User: The target is prefoldin subunit 2 from Debaryomycetaceae: MSTNAEKEQISQKLQQQYNIYQENIAELENQLSSVSMQINEHVIVENTLNGIPAEEKKNRKCFKMIGGVLVNKTVDEVLNILKEEVATLTEQRAKAEAELTKNRKELEKWKTSNHIKIIRGNQPV
The starting nanobody, numbered sequentially along the chain like the target, is: EVQLVESGGGLVQPGGSLRLSCAASGRTVSRLAMGWFRQAPGQEREFVALIAGGSGSTDYSDSAKGRFTISRDNAKNTVYLQMNSLKPEDTGVYFCAAALGGPYVFYYWGQGTQVTVSS

Computed backbone of the complex, before any changes:
């Protein structure tokens, strides 16, 4: 049978592991919020550029930030770059969503396996 | 919908200074990235300086670092370029630009102001 010191050590380890799950989940939630905002900002710019007459699109000069460097581009080239950036951001969002789902499922399995009931206020968490 | 008007250009001797102004109208530019670009005769337009919306972080071309300073006065809806230690190779038309949204696409341009550095 475990001693009282051993039971306290196990409780501390369980609480530490729970905190790690919650921190990882919170970080993924923050990443999803940031990526979603970036995608929305890209879509707004794409919509603005797509509203420009076709003749102006071909001839209008733009400068686009790429990897920390401003590069001279046409409107059509910028639209292609923005589409690529949105695709990359969308892939990042999908990966973060999958990882968040995975971490939430792992937390629930861990709670069940360790008979954890965690209460914040009057409600289980 | 954004109109940009540059002023402050002129003729100056090497080693001199000029301060360019870019007055914006049609909308507030305080949250937009703003920039200065220049174009010498027969050459492509090149980046000089930018100031980010919100944070106000600045960035400079290698040729501008240490000599030029971009700044913003949001109350006047105006962006400035202080140019010190001017050189003949700084000669050109200087354009103010405003970015579309967060991905830093500089799309709105002023008509430009001439800067001539000549002995």
């Amino acid at each position: 049978m475990s001693t009282n010191a051993e039971k306290e050590q196990i409780s501390q380890k369980l609480q530490q592991q729970y905190n790690i799950y919650q921190e990882n989940i919170a970080e993924l939630e923050n990443q999803l919020s940031s990526v979603s905002m970036q995608i929305n900002e890209h879509v707004i710019v794409e919509n603005t550029l797509n509203g420009i007459p076709a003749e102006e699109k071909k001839n209008r000069k733009c400068f686009k930030m790429i990897g920390g460097v401003l590069v001279n581009k046409t409107v059509d080239e910028v639209l292609n770059i923005l589409k690529e950036e949105v695709a990359t951001l969308t892939e990042q969002r999908a990966k973060a969503e999958a990882e968040l789902t995975k971490n939430r499922k792992e937390l629930e399995k861990w709670k069940t396996s360790n008979h954890i009931k965690i209460i914040r206020g009057n409600q289980p968490v | 919908e954004v109109q940009l008007v540059e002023s402050g250009g002129g003729l100056v001797q090497p080693g001199g200074s000029l301060r360019l102004s870019c007055a914006a109208s049609g909308r507030t530019v305080s949250r937009l990235a703003m920039g200065w670009f220049r174009q010498a005769p027969g050459q492509e337009r090149e980046f000089v300086a930018l100031i980010a919306g919100g944070s106000g972080s600045t960035d400079y071309s290698d040729s501008a670092k240490g000599r030029f300073t971009i700044s913003r006065d949001n109350a006047k809806n105006t962006v400035y370029l202080q140019m010190n230690s001017l050189k003949p190779e700084d000669t050109g038309v200087y354009f103010c630009a405003a970015a579309l949204g967060g991905p830093y696409v500089f799309y709105y341009w002023g008509q430009g102001t001439q800067v001539t550095v000549s002995s």

Model: Every structure and outcome here comes from computational prediction, not from an assay.

User: Does combining G101R, P103L and Y107V damage the interface?

Model: No, it likely benefits binding, and this becomes the working design. All three mutations lie in CDR3. G101 only grazes the target's V45, whereas R101 lies against its I44 and forms a salt bridge with E41. L103 keeps proline's contacts with target H42 and V45 and adds E41, but gives up L82 and a backbone hydrogen bond to K64. V107 loses tyrosine's contact with target I52 and its side-chain hydrogen bonds to E56 and R60, keeping the backbone bond to R60. The new charge pair plausibly helps, though no mutation is tested alone.

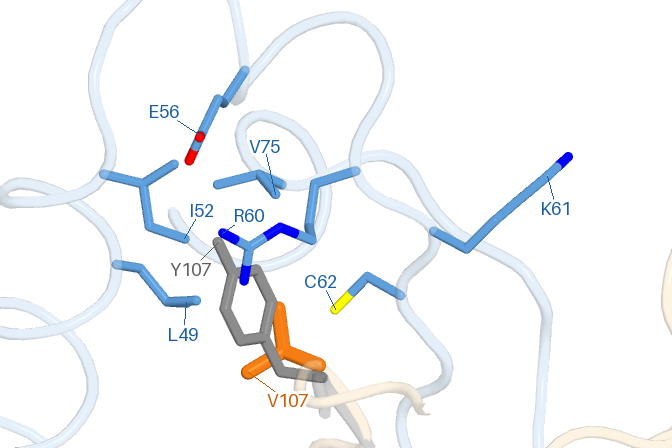
Y107V, old side chain gray and new orange, with target residues including L49, E56 and R60 in blue. Throughout, dashed lines are the polar contacts of just the one model drawn; the description keeps to bonds found in a majority of the models.

User: Which direction does affinity move with L32Y and V105I?

Model: Upward, in the prediction, so both carry into the working design. Position 32, in CDR1, makes no lasting target contact with either residue. In CDR3, the longer I105 still meets target K64 and V78 and trades V45 for L82, perhaps filling that hydrophobic patch better. The binder's G102 also gains a backbone hydrogen bond to target E41, while V107 slips off L49 and C62.

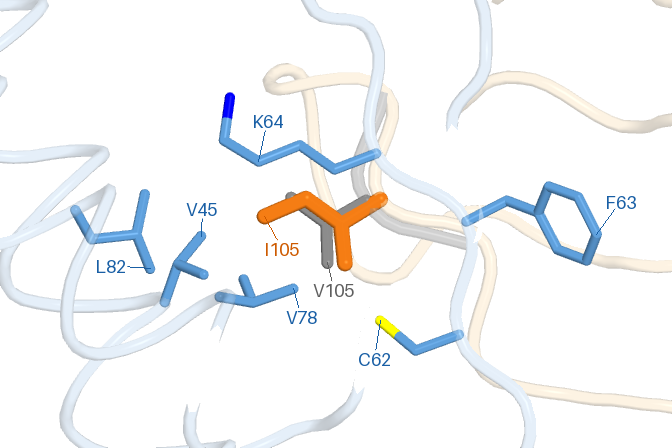
V105I with target V45, K64, V78 and L82.

User: With G102N and F106E, is binding tightened or loosened?

Model: Greatly loosened, by the look of the prediction. No reliable pose emerges, so the new contacts are unknown. In the working design, CDR3's F106 rests on target L70 and pairs its backbone with F63, a nonpolar setting that probably suits glutamate poorly. Asparagine may also disturb G102's bond to target E41.

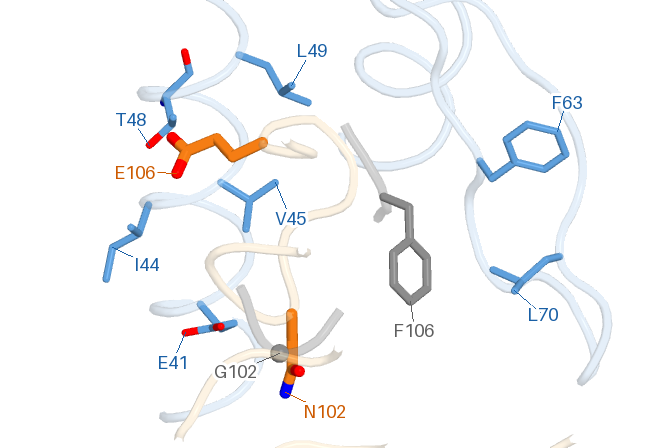
F106E and G102N laid onto the earlier pose, with target E41, F63 and L70.

User: Give me a call on L103K with F106L: keep, cut, or indifferent?

Model: Cut; predicted binding worsens sharply. The pose shifts, and K103 leaves the target's helical E41, H42 and V45 for E85. L106 retains the backbone pairing with target F63 but packs there instead of on L70, and the binder's framework F47 loses L70 too.

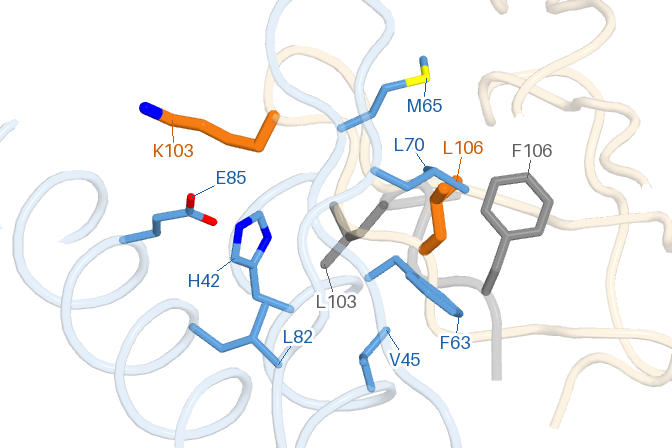
F106L and L103K with target V45, F63, L70 and E85.

User: What is the expected affinity change for L100F, R101G and L103W?

Model: A large decrease. Glycine cannot form the salt bridge to target E41. In CDR3, L100 covers target V45, T48 and L49, but F100 holds only V45, and W103 moves to E85 as the pose shifts. The loop seems to lose much of its grip on the helix.

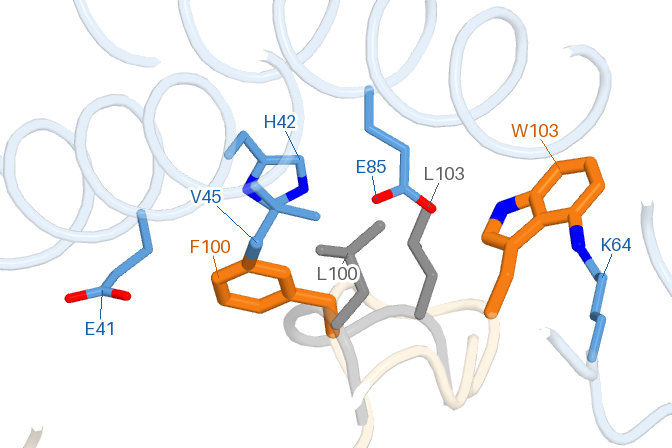
L103W and L100F with target E41, V45 and E85, the old binder laid onto the new pose.

User: Do R101Y, L103F and F106L harm the interface?

Model: Yes, binding likely suffers badly. The variant has no dependable pose to inspect. Tyrosine lacks the charge that pairs with target E41, and the side chains that fit against V45 and L70 change shape too, so the cause cannot be singled out.

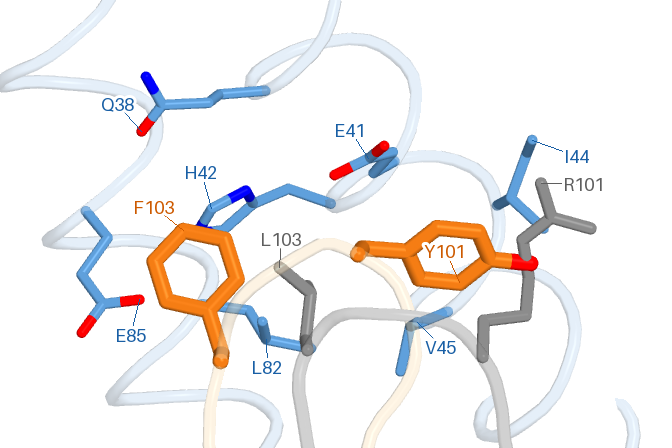
L103F and R101Y with target E41, H42 and V45.

User: Which way does affinity go with L50R, Y104F and F106Y?

Model: Steeply downward, as modelled. CDR2's L50 brushes target M65 and L70, while R50 finds no stable partner. In CDR3, F104 and Y106 keep their backbone bonds to the target strand but lose their packing on M65 and L70, respectively. Backbone pairing alone appears insufficient.

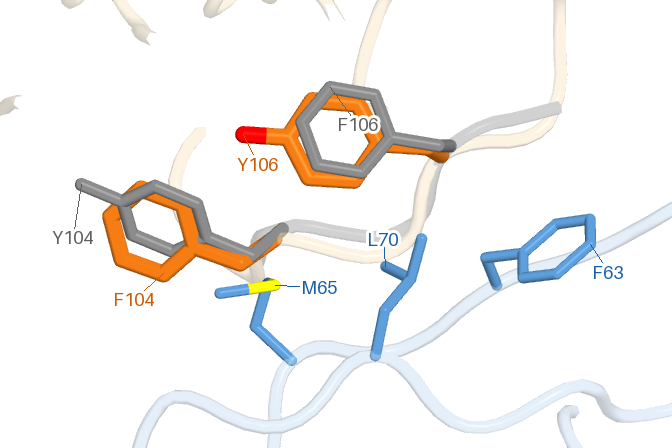
F106Y and Y104F with target F63, M65 and L70.

User: Do R101G and V107Q tighten or loosen binding?

Model: They are predicted to loosen it greatly, and no credible pose remains. Glycine strips away the side chain that meets target E41, I44 and V45, while glutamine puts a flexible polar group where valine lies against R60. Either could contribute.

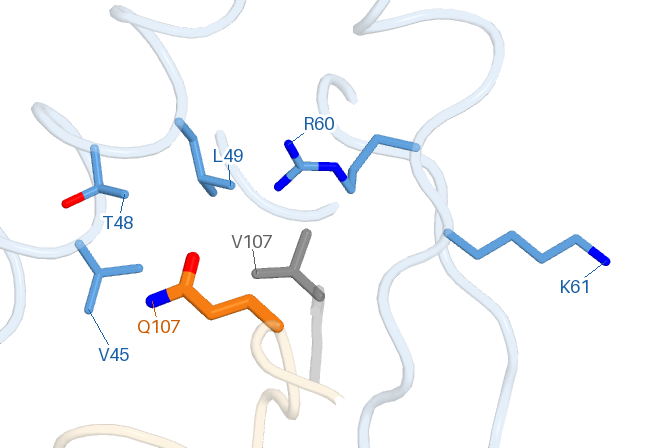
V107Q with target L49, R60 and K61.

User: Keep or cut L100S, Y104I and I105V?

Model: Cut; computed binding worsens. The small, polar S100 keeps target V45 but loses T48 and L49, and V105 retreats from V78 and L82. I104 preserves both backbone pairing and packing with target M65. The unchanged R101 also loses its salt bridge, which suggests that it depends on its neighbors for positioning.

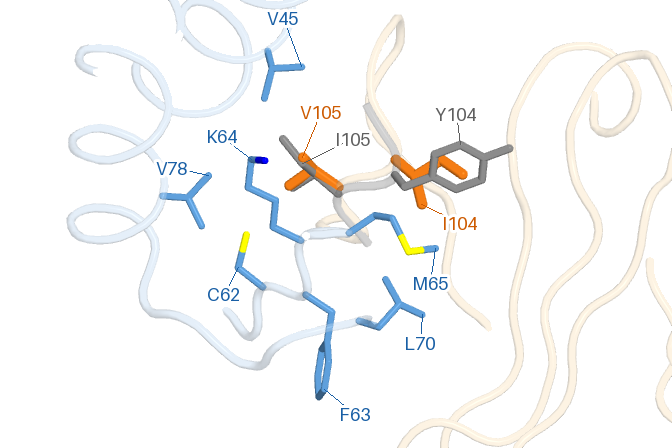
I105V and Y104I with target V45, K64, M65 and V78.

User: What affinity change is expected from L103N and Y104Q?

Model: A decrease. Q104 still pairs with and packs against target M65. N103, however, abandons E41, H42 and V45 to hydrogen-bond with the target's E85, and the pose shifts. That polar bond apparently does not make up for leucine's fit on the helix.

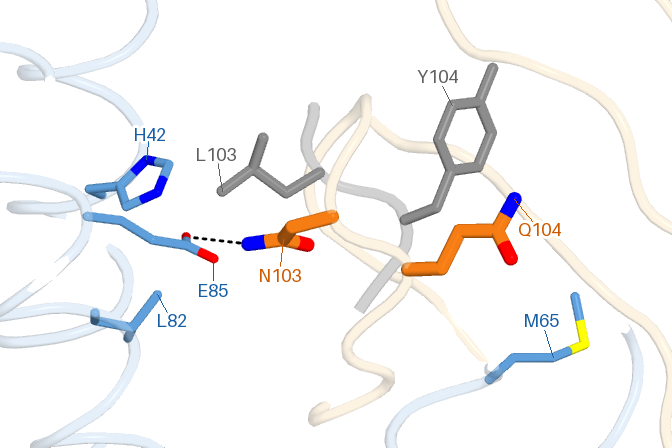
L103N and Y104Q with target H42, M65 and E85, the old binder laid onto the new pose.

User: Is the interface damaged by G102P, Y104D and V107I?

Model: Yes, probably severely. Proline has no backbone NH to donate, and the bond from position 102 to target E41 disappears. D104 keeps its backbone pairing with target M65 but no longer packs on it. I107 retains the bond to R60 and reaches the target's V45, in a shifted pose that takes the binder's framework F37 and R45 off F63.

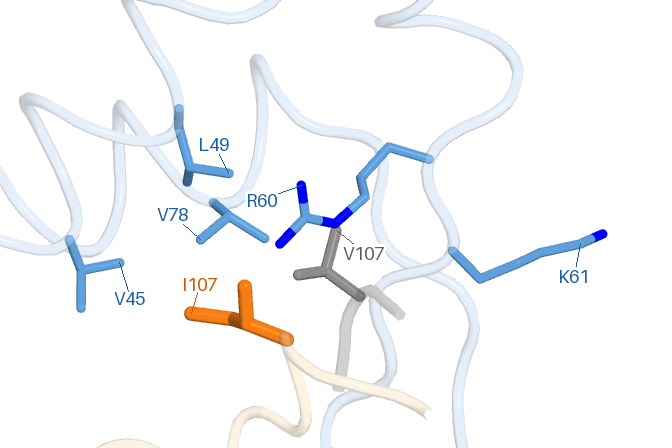
V107I with target V45, L49 and R60.

User: Where does affinity head with R101I and V107D?

Model: Far downward, the prediction says. I101 touches target L49 in place of E41, I44 and V45. D107 forms a salt bridge with the target's R60, but its backbone bond there is gone, as is G102's bond to E41. An attractive new charge pair evidently need not offset losses elsewhere.

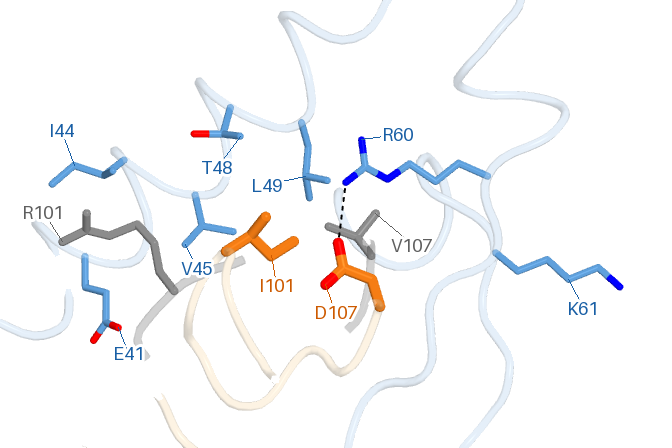
R101I and V107D with target E41, L49 and R60.

User: Is binding tighter or looser with L100F, I105V and Y108R?

Model: Looser, going by the model. At the end of CDR3, R108 hydrogen-bonds to target T48, which tyrosine hardly reaches. But F100 swaps the target's T48 and L49 for I44, and V105 loses L82. The binder's R101 stops packing on the helix, possibly crowded out by the ring next door.

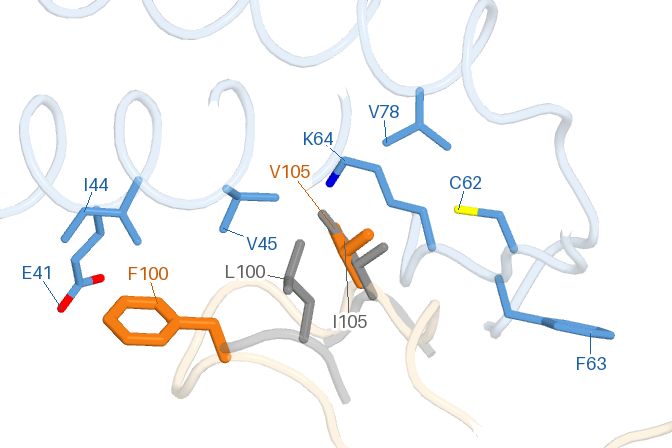
I105V and L100F with target I44, V45 and V78.

User: What is your call on L100F, G102D and Y108T?

Model: Cut; binding is predicted to weaken. F100 touches target I44, V45 and T48 but misses L49. D102 replaces glycine's backbone bond with a negative charge near the target's E41, which probably repels it. T108 makes no persistent contact, where tyrosine makes only a faint one.

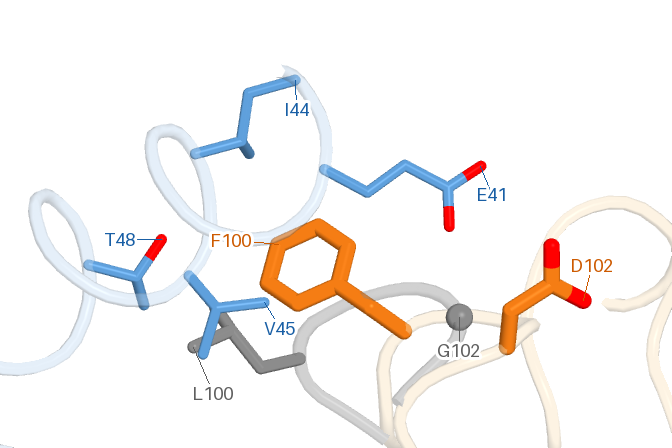
L100F and G102D with target E41, I44, V45 and T48, the old binder laid onto the new pose.

User: What is the expected affinity change with L100M, G102A and I105V?

Model: A decrease. M100 reproduces leucine's contacts with target V45, T48 and L49. A102 merely skims the target's E41, without the backbone bond, and V105 again touches V45 instead of L82. Those small differences are the likelier causes, but they cannot be separated.

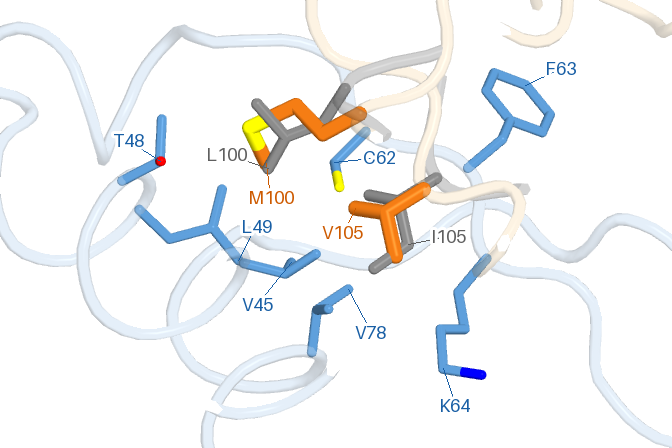
I105V and L100M with target V45, T48, L49 and V78.

User: Do Y104D and V107D hurt the interface?

Model: Yes, binding likely suffers heavily, with no trustworthy pose. Aspartates replace side chains that pack on target M65 and R60. They may be costly to shield from water and ill-suited to the extended backbone that runs along the target strand.

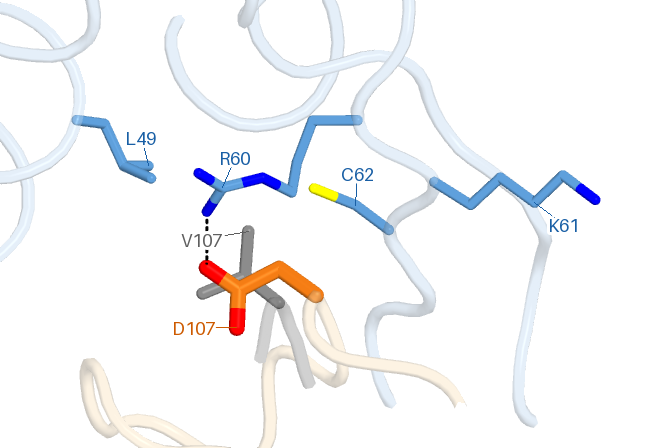
V107D with target L49, R60, K61 and C62.

User: Which direction does affinity take with L100F, R101I and F106E?

Model: Sharply downward, as computed, and the binder sits differently. Neither F100 nor E106 holds on to the target. I101 lands on target T48, L49 and C62, with a backbone bond to R60, far from arginine's partner E41. Losing both the helix and strand anchors probably explains the rearrangement.

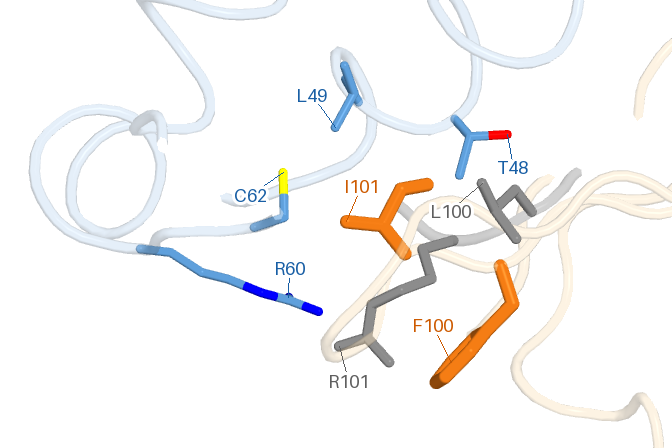
R101I and L100F with target T48, L49, R60 and C62, the old binder laid onto the new pose.

User: With R101L, L103V and F106W, does binding tighten or loosen?

Model: It loosens greatly in the prediction. L101 takes over the target's E41, H42 and V45 from position 103 but offers no salt bridge, and V103 only grazes M65. W106 keeps the backbone pairing with target F63 while its larger ring moves from L70 to M65. Hydrophobic character alone seems not to be enough.

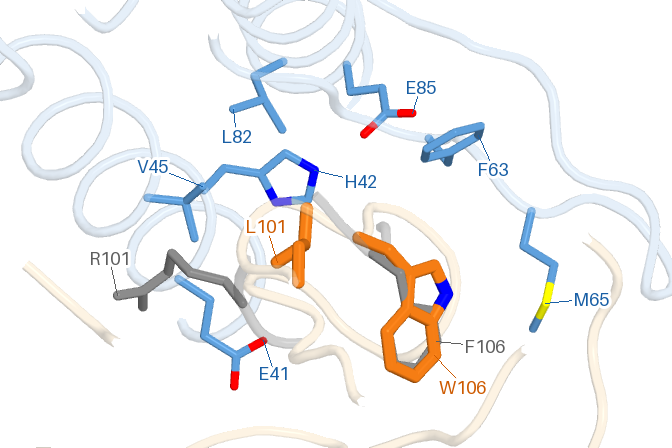
R101L and F106W with target E41, V45, F63 and M65, the old binder laid onto the new pose.

User: Which design comes out best overall?

Model: The working design from round two, carrying L32Y, G101R, P103L, V105I and Y107V. It is predicted to bind far better than the start, with moderate confidence in the interface.

Its sequence is: EVQLVESGGGLVQPGGSLRLSCAASGRTVSRYAMGWFRQAPGQEREFVALIAGGSGSTDYSDSAKGRFTISRDNAKNTVYLQMNSLKPEDTGVYFCAAALRGLYIFVYWGQGTQVTVSS

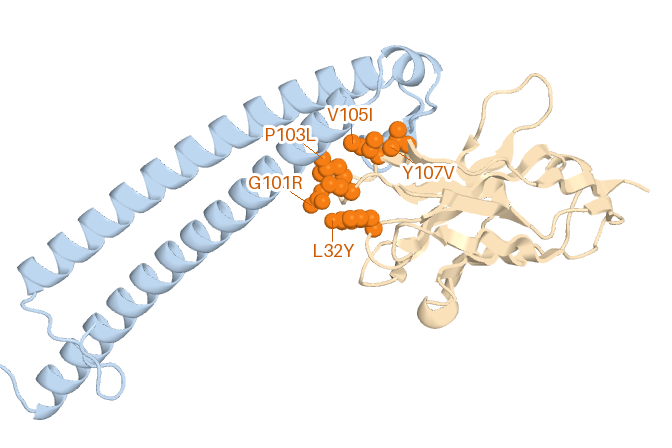
The final complex, target pale blue and binder pale orange, with side chains that differ from the start as orange spheres.

User: What does this target want from a binder?

Model: The predictions favor a CDR3 that grips the target's helix and pairs with its strand. On the helix, they favor leucine at binder position 100 against V45, T48 and L49, arginine at 101 for E41, glycine at 102 for its backbone bond, and leucine at 103 over H42 and V45. Isoleucine at 105 reaches the target's V78 and L82.

Along the strand, they favor Y104 and F106, whose backbones pair with target M65 and F63 while their rings cover M65 and L70. A compact V107 keeps a backbone bond to target R60. The framework completes the interface, with F37, R45 and W109 on the target's F63 and F47 on its L70.

Replacing R101 or F106 always accompanies a large predicted loss. The predictions also disfavor acidic residues at 102, 104, 106 and 107, phenylalanine at 100, and side chains at 103 that stray toward target E85. Because every round combines mutations, these preferences are inferences from recurring patterns.